A binder for this site on a DM2 domain-containing protein from Pseudomonadota had to cover exposed hydrophobic side chains on helices that also carry positively charged lysines and arginines. The design was a nanobody, numbered here sequentially along the chain. All structures and effects came from computational prediction, and real binding may differ.

Target sequence: MTPSPELAEIVGAAPLPRTEVIKKTWEHIKKHDLQDPANKRMVNADAKLRPIFGKPQVSMFEMTKLLNAHLR

Starting nanobody: QVQLQESGGGLVQAGDSLRLSCAASGRITDDNLVGWFRQAPGKEREFVAASLFKTYYADSVKGRFTISRNNAKNTVYLQMNSLKPEDTAVYYCVAQFENDDDDDDYLGLEDYWGQGTQVTVSS

Predicted structure:
């Protein structure tokens, strides 16, 4: 599956499985400490995630659906 | 359509253990996000645990509850140890699966929820 330009900023432009997209996005989240410290199921968007999320914060259940929408 | 059915709830004493099961009609693989939520009377549904590559827990249950799965049996588990009266709630299983609709315009992920199983912890 091929990432959108926005998603490619995080996971690269090369086609890859959805599982790898989700895994690489979590690596990005962990590296930049983007989980909400008061509610760790919530992910705060940085500059790269904001175009994908469309809002400042999403749950991990929402995030997987938003990432999937950025794959073709 | 995928269906989820919880079991294993009941009435227990504080300090007891209980294991919840959630049977799925669809195939569960390691890349399916699965989890547990709970809803106490008069409260909003709250997150308990989730599993996708790693496990995640609400702070209130961390160290006491364990999410696990048996993909060969399409079953998700919640092991609940050291139960407290505040753990009393209806527990819901959730899993994400691809939409298996024959509409080929969009393949999206959908959240599927069980009907819930009651856990009551008396003091």
């Amino acid at each position: 599956m091929t990432p959108s330009p926005e998603l490619a900023e995080i996971v690269g432009a090369a086609p890859l499985p959805r599982t790898e997209v989700i895994k690489k996005t979590w690596e990005h989240i962990k590296k930049h400490d983007l989980q909400d410290p008061a509610n760790k199921r919530m992910v705060n968007a940085d500059a790269k995630l904001r175009p994908i999320f469309g809002k400042p914060q999403v749950s991990m259940f929402e995030m997987t659906k938003l990432l999937n929408a950025h794959l073709r | 359509q995928v269906q989820l059915q919880e079991s294993g709830g009941g009435l227990v004493q504080a300090g007891d253990s209980l294991r919840l099961s959630c049977a799925a009609s669809g195939r569960i693989t390691d890349d399916n996000l699965v989890g547990w939520f709970r809803q106490a009377p008069g409260k909003e549904r709250e997150f308990v645990a989730a599993s996708l590559f790693k496990t995640y827990y609400a702070d209130s249950v961390k160290g006491r509850f364990t999410i696990s799965r048996n993909n060969a049996k399409n079953t998700v588990y919640l092991q609940m140890n050291s139960l407290k009266p505040e753990d009393t709630a209806v527990y819901y299983c959730v899993a994400q699966f691809e939409n298996d609709d024959d509409d080929d315009d969009y393949l999206g992920l959908e959240d599927y929820w069980g009907q819930g199983t009651q856990v009551t912890v008396s003091s």

Mutated positions below belong to the nanobody, and the residues they touch belong to the target. Each mutant was built on the best design so far and compared with it.

The first mutant combined Leu33 to Phe, Leu52 to Tyr and Tyr106 to Lys. Leu33 lay against Met60 and Phe61, Leu52 grazed Ile22 and Thr64, and Tyr106 had no stable partner. The mutant ranked worse and was dropped. No reliable binding pose emerged, possibly because the larger rings crowded the interface.

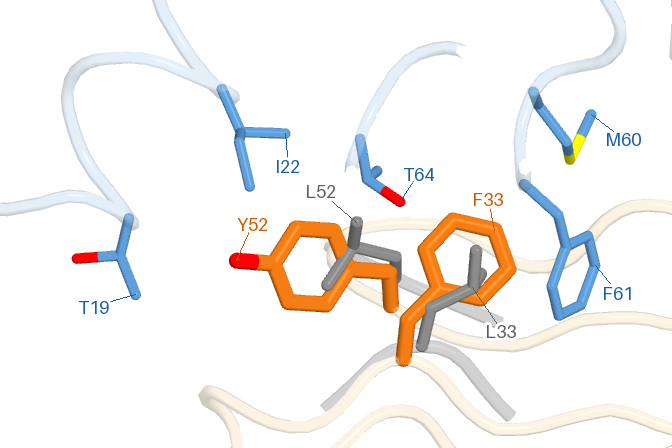
Leu33 to Phe and Leu52 to Tyr near Ile22, Met60 and Phe61, with old side chains gray, new ones orange and target residues blue. Only one of the repeated predictions is pictured each time, with dashes for its possible hydrogen bonds; the discussion ignores those that don't recur across predictions.

Tyr56 to Phe, Glu98 to Tyr and Tyr106 to His came next. Tyr56 rested on Trp26 and Met60, Glu98 formed a salt bridge with Arg18, and Tyr106 was unengaged. The predicted effect was positive, and all three were kept. Phe56 retained both partners, Tyr98 lay against Arg18, and His106 brushed Asn68, Leu71 and Arg72. The salt bridge appeared dispensable, though no single mutation could be credited.

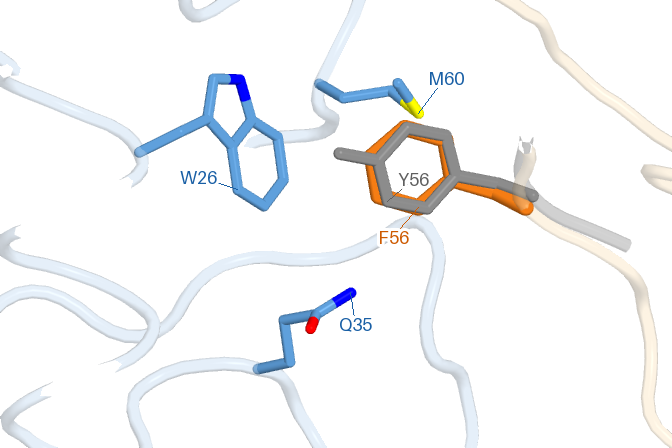
Tyr56 to Phe beside target Trp26 and Met60.

Ala50 to Tyr, Lys54 to Asp and Tyr98 to Trp altered residues touching Phe61, close to the like-charged Lys30, and against Arg18, respectively. This mutant ranked worse. Tyr50 hydrogen-bonded to the Lys40 backbone, Asp54 paired with Lys30 and bonded to Trp26, and Trp98 added Asn68. However, the binder's Phe56 lost Met60, so the added bulk may have disturbed existing packing.

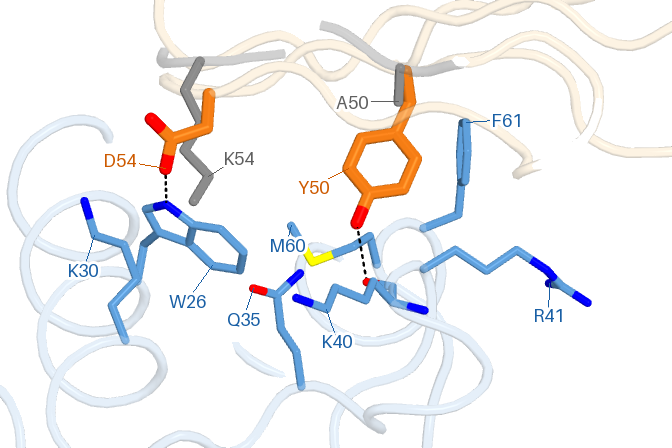
Ala50 to Tyr and Lys54 to Asp near target Trp26, Lys30, Lys40 and Met60.

Asp59 to Glu, Val94 to Ile and Tyr98 to Glu were tried together. Asp59 had no lasting contact, Val94 touched Phe61, and Tyr98 touched Arg18. The ranking hardly moved, so none was adopted. Ile94 stayed on Phe61 and Glu98 restored the salt bridge, while the binder's Leu109 lost Lys65, perhaps offsetting any gain.

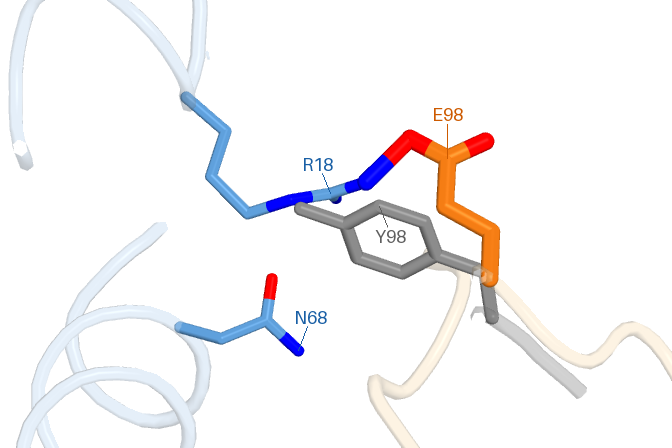
Tyr98 to Glu near target Arg18 and Asn68.

Phe53 to Leu changed a CDR2 residue resting on Ile22. The predicted effect was neutral, and Phe53 stayed. Leucine reached both Ile22 and Lys23, suggesting that an aliphatic side chain could do the ring's job.

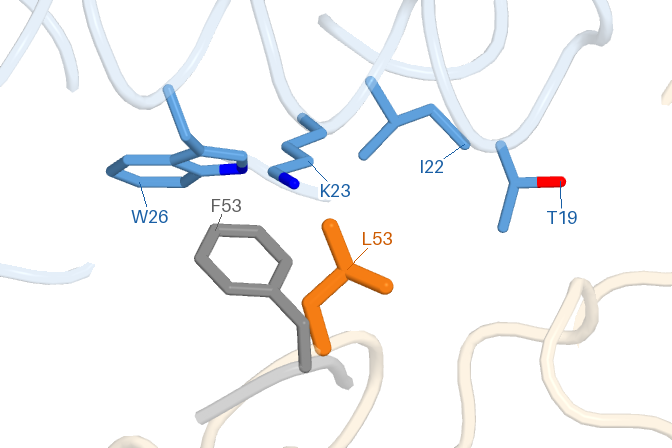
Phe53 to Leu beside target Ile22 and Lys23.

Leu109 to Gly removed a CDR3 side chain lying against Thr64 and Lys65. The mutant ranked about level and was set aside. Glycine only grazed Lys65, and the binder's Leu107 lost its hydrogen bond to Asn68. New salt bridges, from binder Asp31 to Arg18 and binder Asp59 to Lys40, may have compensated.

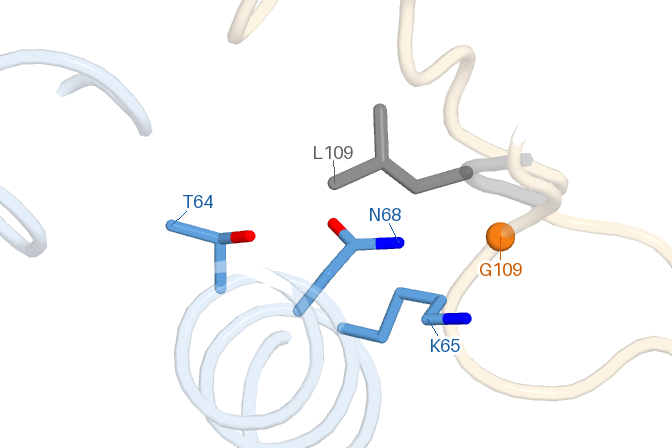
Leu109 to Gly near target Thr64, Lys65 and Asn68.

Another mutant carried Leu33 to Arg, Phe53 to Arg and Asp59 to Gly. Leu33 covered Met60 and Phe61, Phe53 covered Ile22, and Asp59 was free. The predicted effect was strongly negative, with no dependable pose. Placing positive charges on hydrophobic patches of an already basic surface was a likely cause.

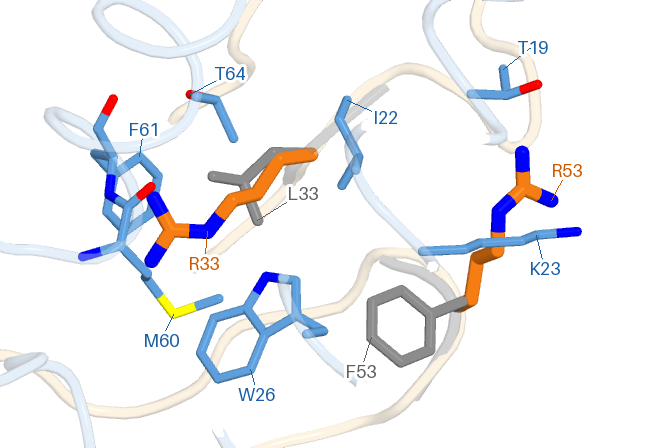
Leu33 to Arg and Phe53 to Arg, overlaid on the earlier design's pose, near target Ile22, Met60 and Phe61.

Gly108 to His added a side chain where the loop skimmed Asn68. The ranking was essentially unchanged, and glycine remained. Histidine also only skimmed Asn68, apparently finding little to grip.

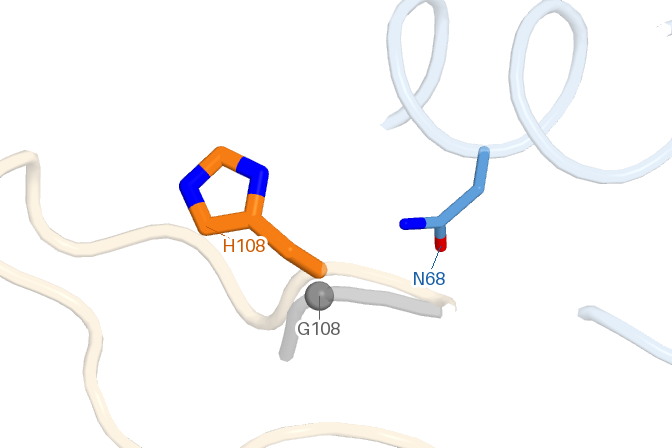
Gly108 to His beside target Asn68.

Lys54 to Met replaced the CDR2 lysine that sat close to the target's Lys30. The mutant ranked better and became the best design so far. Methionine packed against Lys30, probably relieving charge repulsion while offering a nonpolar surface to the lysine's carbon chain.

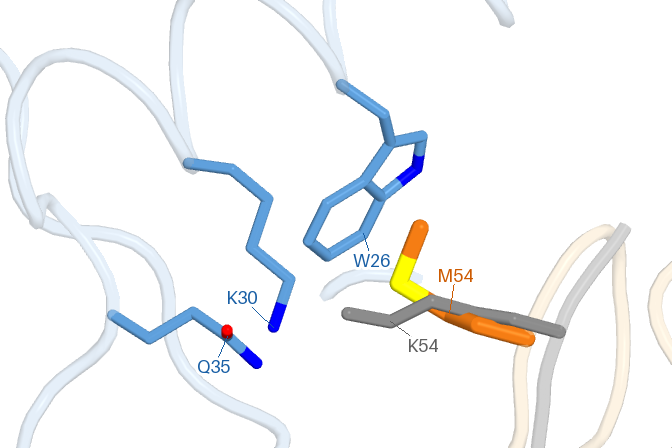
Lys54 to Met near target Trp26 and Lys30.

Gln96 to Glu, Leu109 to Trp and Asp111 to Phe all fell in CDR3. Gln96 hydrogen-bonded to Thr64 and the Phe61 backbone, Leu109 touched Thr64 and Lys65, and Asp111 formed a salt bridge with Lys65. The result ranked far worse. Glu96 paired with Arg18 but gave up the backbone bond, which needs a donor that glutamate lacks. Trp109 moved to Arg18 and Asn68, and Phe111 touched Phe61 and Lys65 without a charge pair. The new packing seemingly could not replace the lost polar anchors.

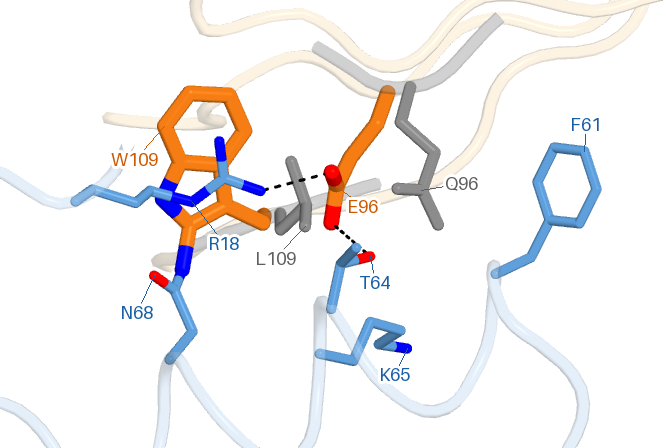
Gln96 to Glu and Leu109 to Trp near target Arg18, Phe61, Thr64 and Asn68.

Leu33 to His, Gly35 to Leu and Leu109 to Pro followed. The leucines sat on Met60 and Phe61 and on Thr64 and Lys65, respectively, while Gly35 had no regular partner. The predicted effect was sharply negative, and the complex could not be placed with confidence. Polarity at 33, crowding at 35 or a proline-constrained loop could each have been responsible.

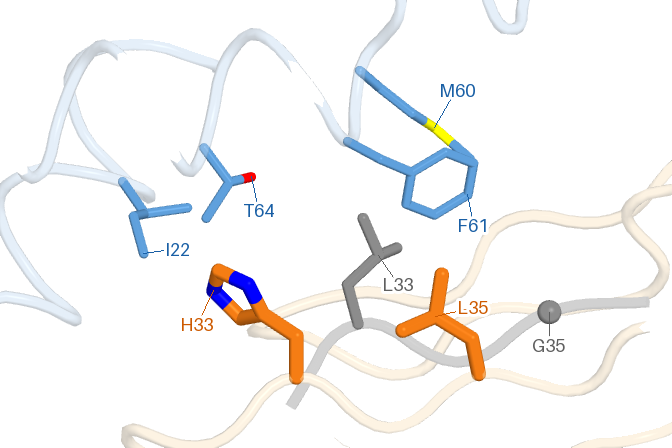
Leu33 to His and Gly35 to Leu near target Met60 and Phe61.

Leu52 to His, Leu107 to Phe and Asp111 to Glu were then combined. Leu52 grazed Ile22 and Trp26, Leu107 touched Arg18 and bonded to Asn68 through its backbone, and Asp111 paired with Lys65. This mutant ranked much the same and was not kept. His52 packed against Ile22, Phe107 added Met1, and both the backbone bond and the salt bridge survived, which may explain the tolerance.

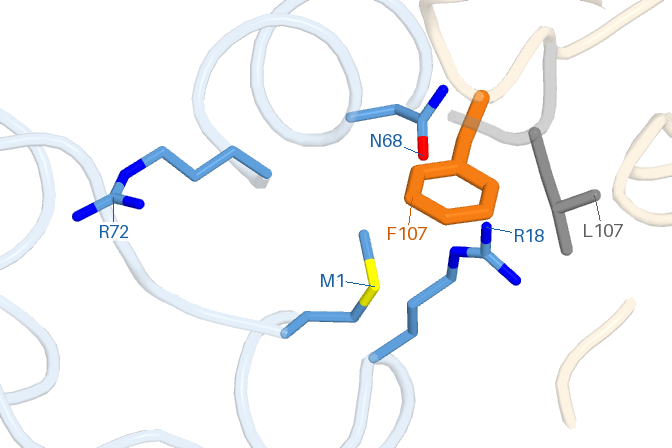
Leu107 to Phe near target Met1, Arg18 and Asn68.

Thr29 to Gly was joined with Phe53 to Leu and Leu109 to Gly. Thr29 made no consistent contact, Phe53 touched Thr19, Ile22 and Lys23, and Leu109 touched Thr64 and Lys65. The predicted effect was positive, and the set was carried forward. Leu53 held Ile22 and Lys23, the glycines contributed little contact, and the binder's Asp31 gained a salt bridge to Arg18. The mutations at 53 and 109 had each been neutral alone, so Gly29 or the combination may have helped CDR1 settle.

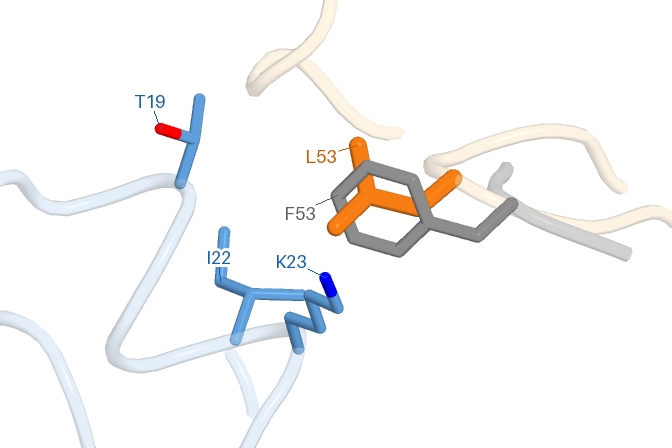
Phe53 to Leu beside target Thr19, Ile22 and Lys23.

Next were Leu53 to Tyr, Tyr98 to Glu and Gly109 to Phe. Leu53 lay on Ile22 and Lys23, Tyr98 spanned Arg18, Thr64 and Asn68, and Gly109 was just within reach of Lys65. The mutant ranked much worse. Tyr53 kept its partners, but Glu98 lost steady contact while Phe109 settled on Arg18. A bulky residue at 109 may have rearranged CDR3.

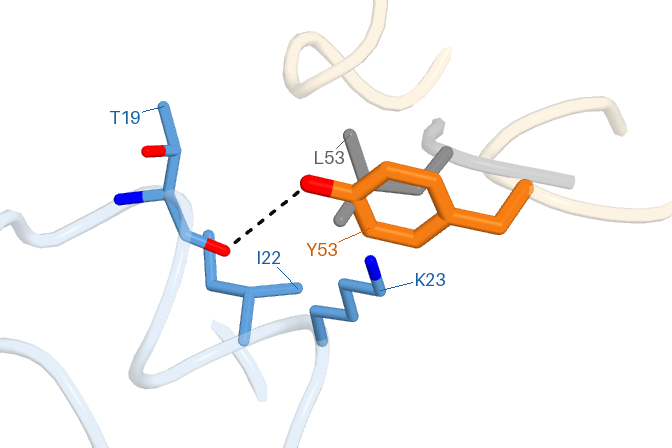
Leu53 to Tyr beside target Thr19, Ile22 and Lys23.

Leu52 to Ile, Asn99 to Val and Gly109 to Leu affected residues that rested on Ile22, brushed Asn68 and brushed Lys65, respectively. Ranking better, this mutant became the best design so far. Ile52 stayed on Ile22, Val99 had no stable partner, and Leu109 recovered Thr64 and Lys65. The binder's His106 gained a hydrogen bond to the Asn68 backbone, although its Asp31 lost Arg18. A better-seated CDR3 was a plausible reason.

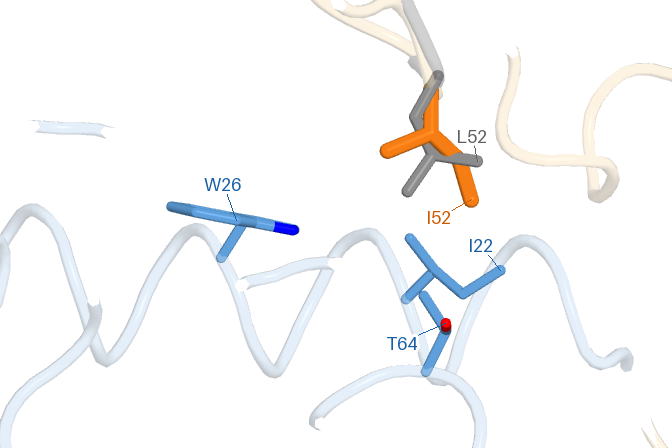
Leu52 to Ile near target Ile22, Trp26 and Thr64.

Phe56 to Tyr, Tyr98 to Phe and Asp105 to Trp were made together. Phe56 touched Trp26 and Met60, Tyr98 touched Arg18 and Asn68, and Asp105 had no fixed partner. The predicted effect was large and negative. Tyr56 kept its contacts, Phe98 lost Asn68, Trp105 found nothing to rest on, and the binder's Met54 lost Trp26. These modest shifts did not fully explain the drop.

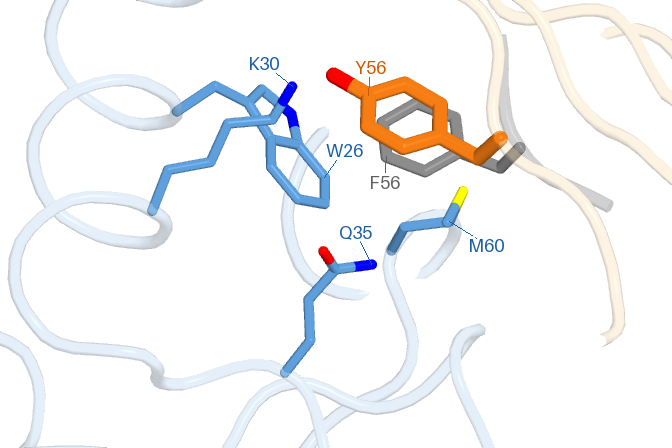
Phe56 to Tyr beside target Trp26 and Met60.

Ile52 to Leu, Tyr98 to Glu and Asp at position 106 (His106 to Asp) were also tested. Ile52 touched Ile22, Tyr98 touched Arg18 and Asn68, and His106 hydrogen-bonded to the backbones of Asn68 and Leu71. The mutant ranked far worse. Leu52 kept Ile22 and Glu98 paired with Arg18, but Asp106 disengaged. Losing histidine's bonds and the packing around Asn68 probably outweighed the salt bridge.

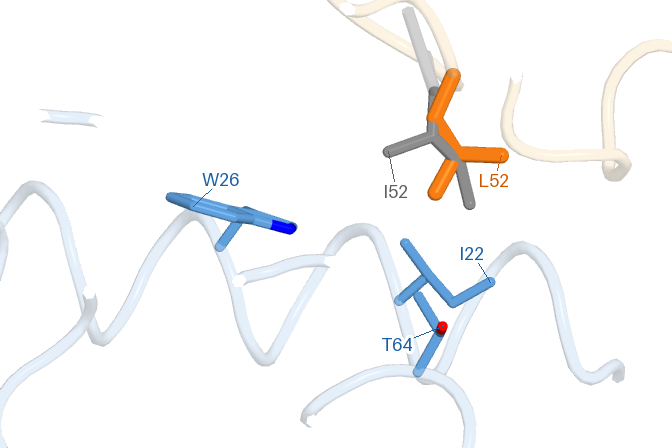
Ile52 to Leu near target Ile22, Trp26 and Thr64.

The best design overall ranked far better than the start and had a confidently predicted interface. It carried Thr29 to Gly, Leu52 to Ile, Phe53 to Leu, Lys54 to Met, Tyr56 to Phe, Glu98 to Tyr, Asn99 to Val and Tyr106 to His.

Final nanobody: QVQLQESGGGLVQAGDSLRLSCAASGRIGDDNLVGWFRQAPGKEREFVAASILMTFYADSVKGRFTISRNNAKNTVYLQMNSLKPEDTAVYYCVAQFYVDDDDDDHLGLEDYWGQGTQVTVSS

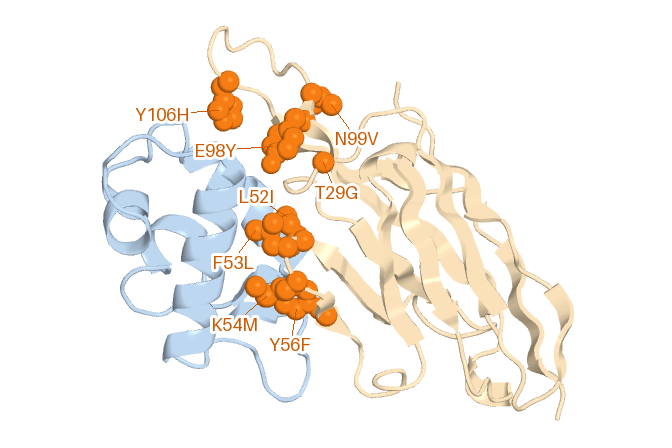
The final complex, with the target pale blue, the binder pale orange and side chains that differ from the start as orange spheres.

The predictions favored hydrophobic cover for the target's Ile22, Trp26, Met60 and Phe61. The binder supplied it with Leu33, Phe37 and Val94 around Phe61, aliphatic residues at 52 and 53, and Met54 and Phe56 on Trp26. Uncharged methionine at 54 was the only improvement isolated in a single mutation. In CDR3, they favored hydrogen-bond donors at 96 and 106, tyrosine at 98 against Arg18 and Asn68, leucine at 109, and an acid at 111 facing Lys65.

The predictions argued against positive charge near Lys30, large aromatics at 109 and replacing Leu33, although the last two were only tested alongside other mutations. Introducing acidic residues to pair with the target's basic ones never produced a better-ranked mutant.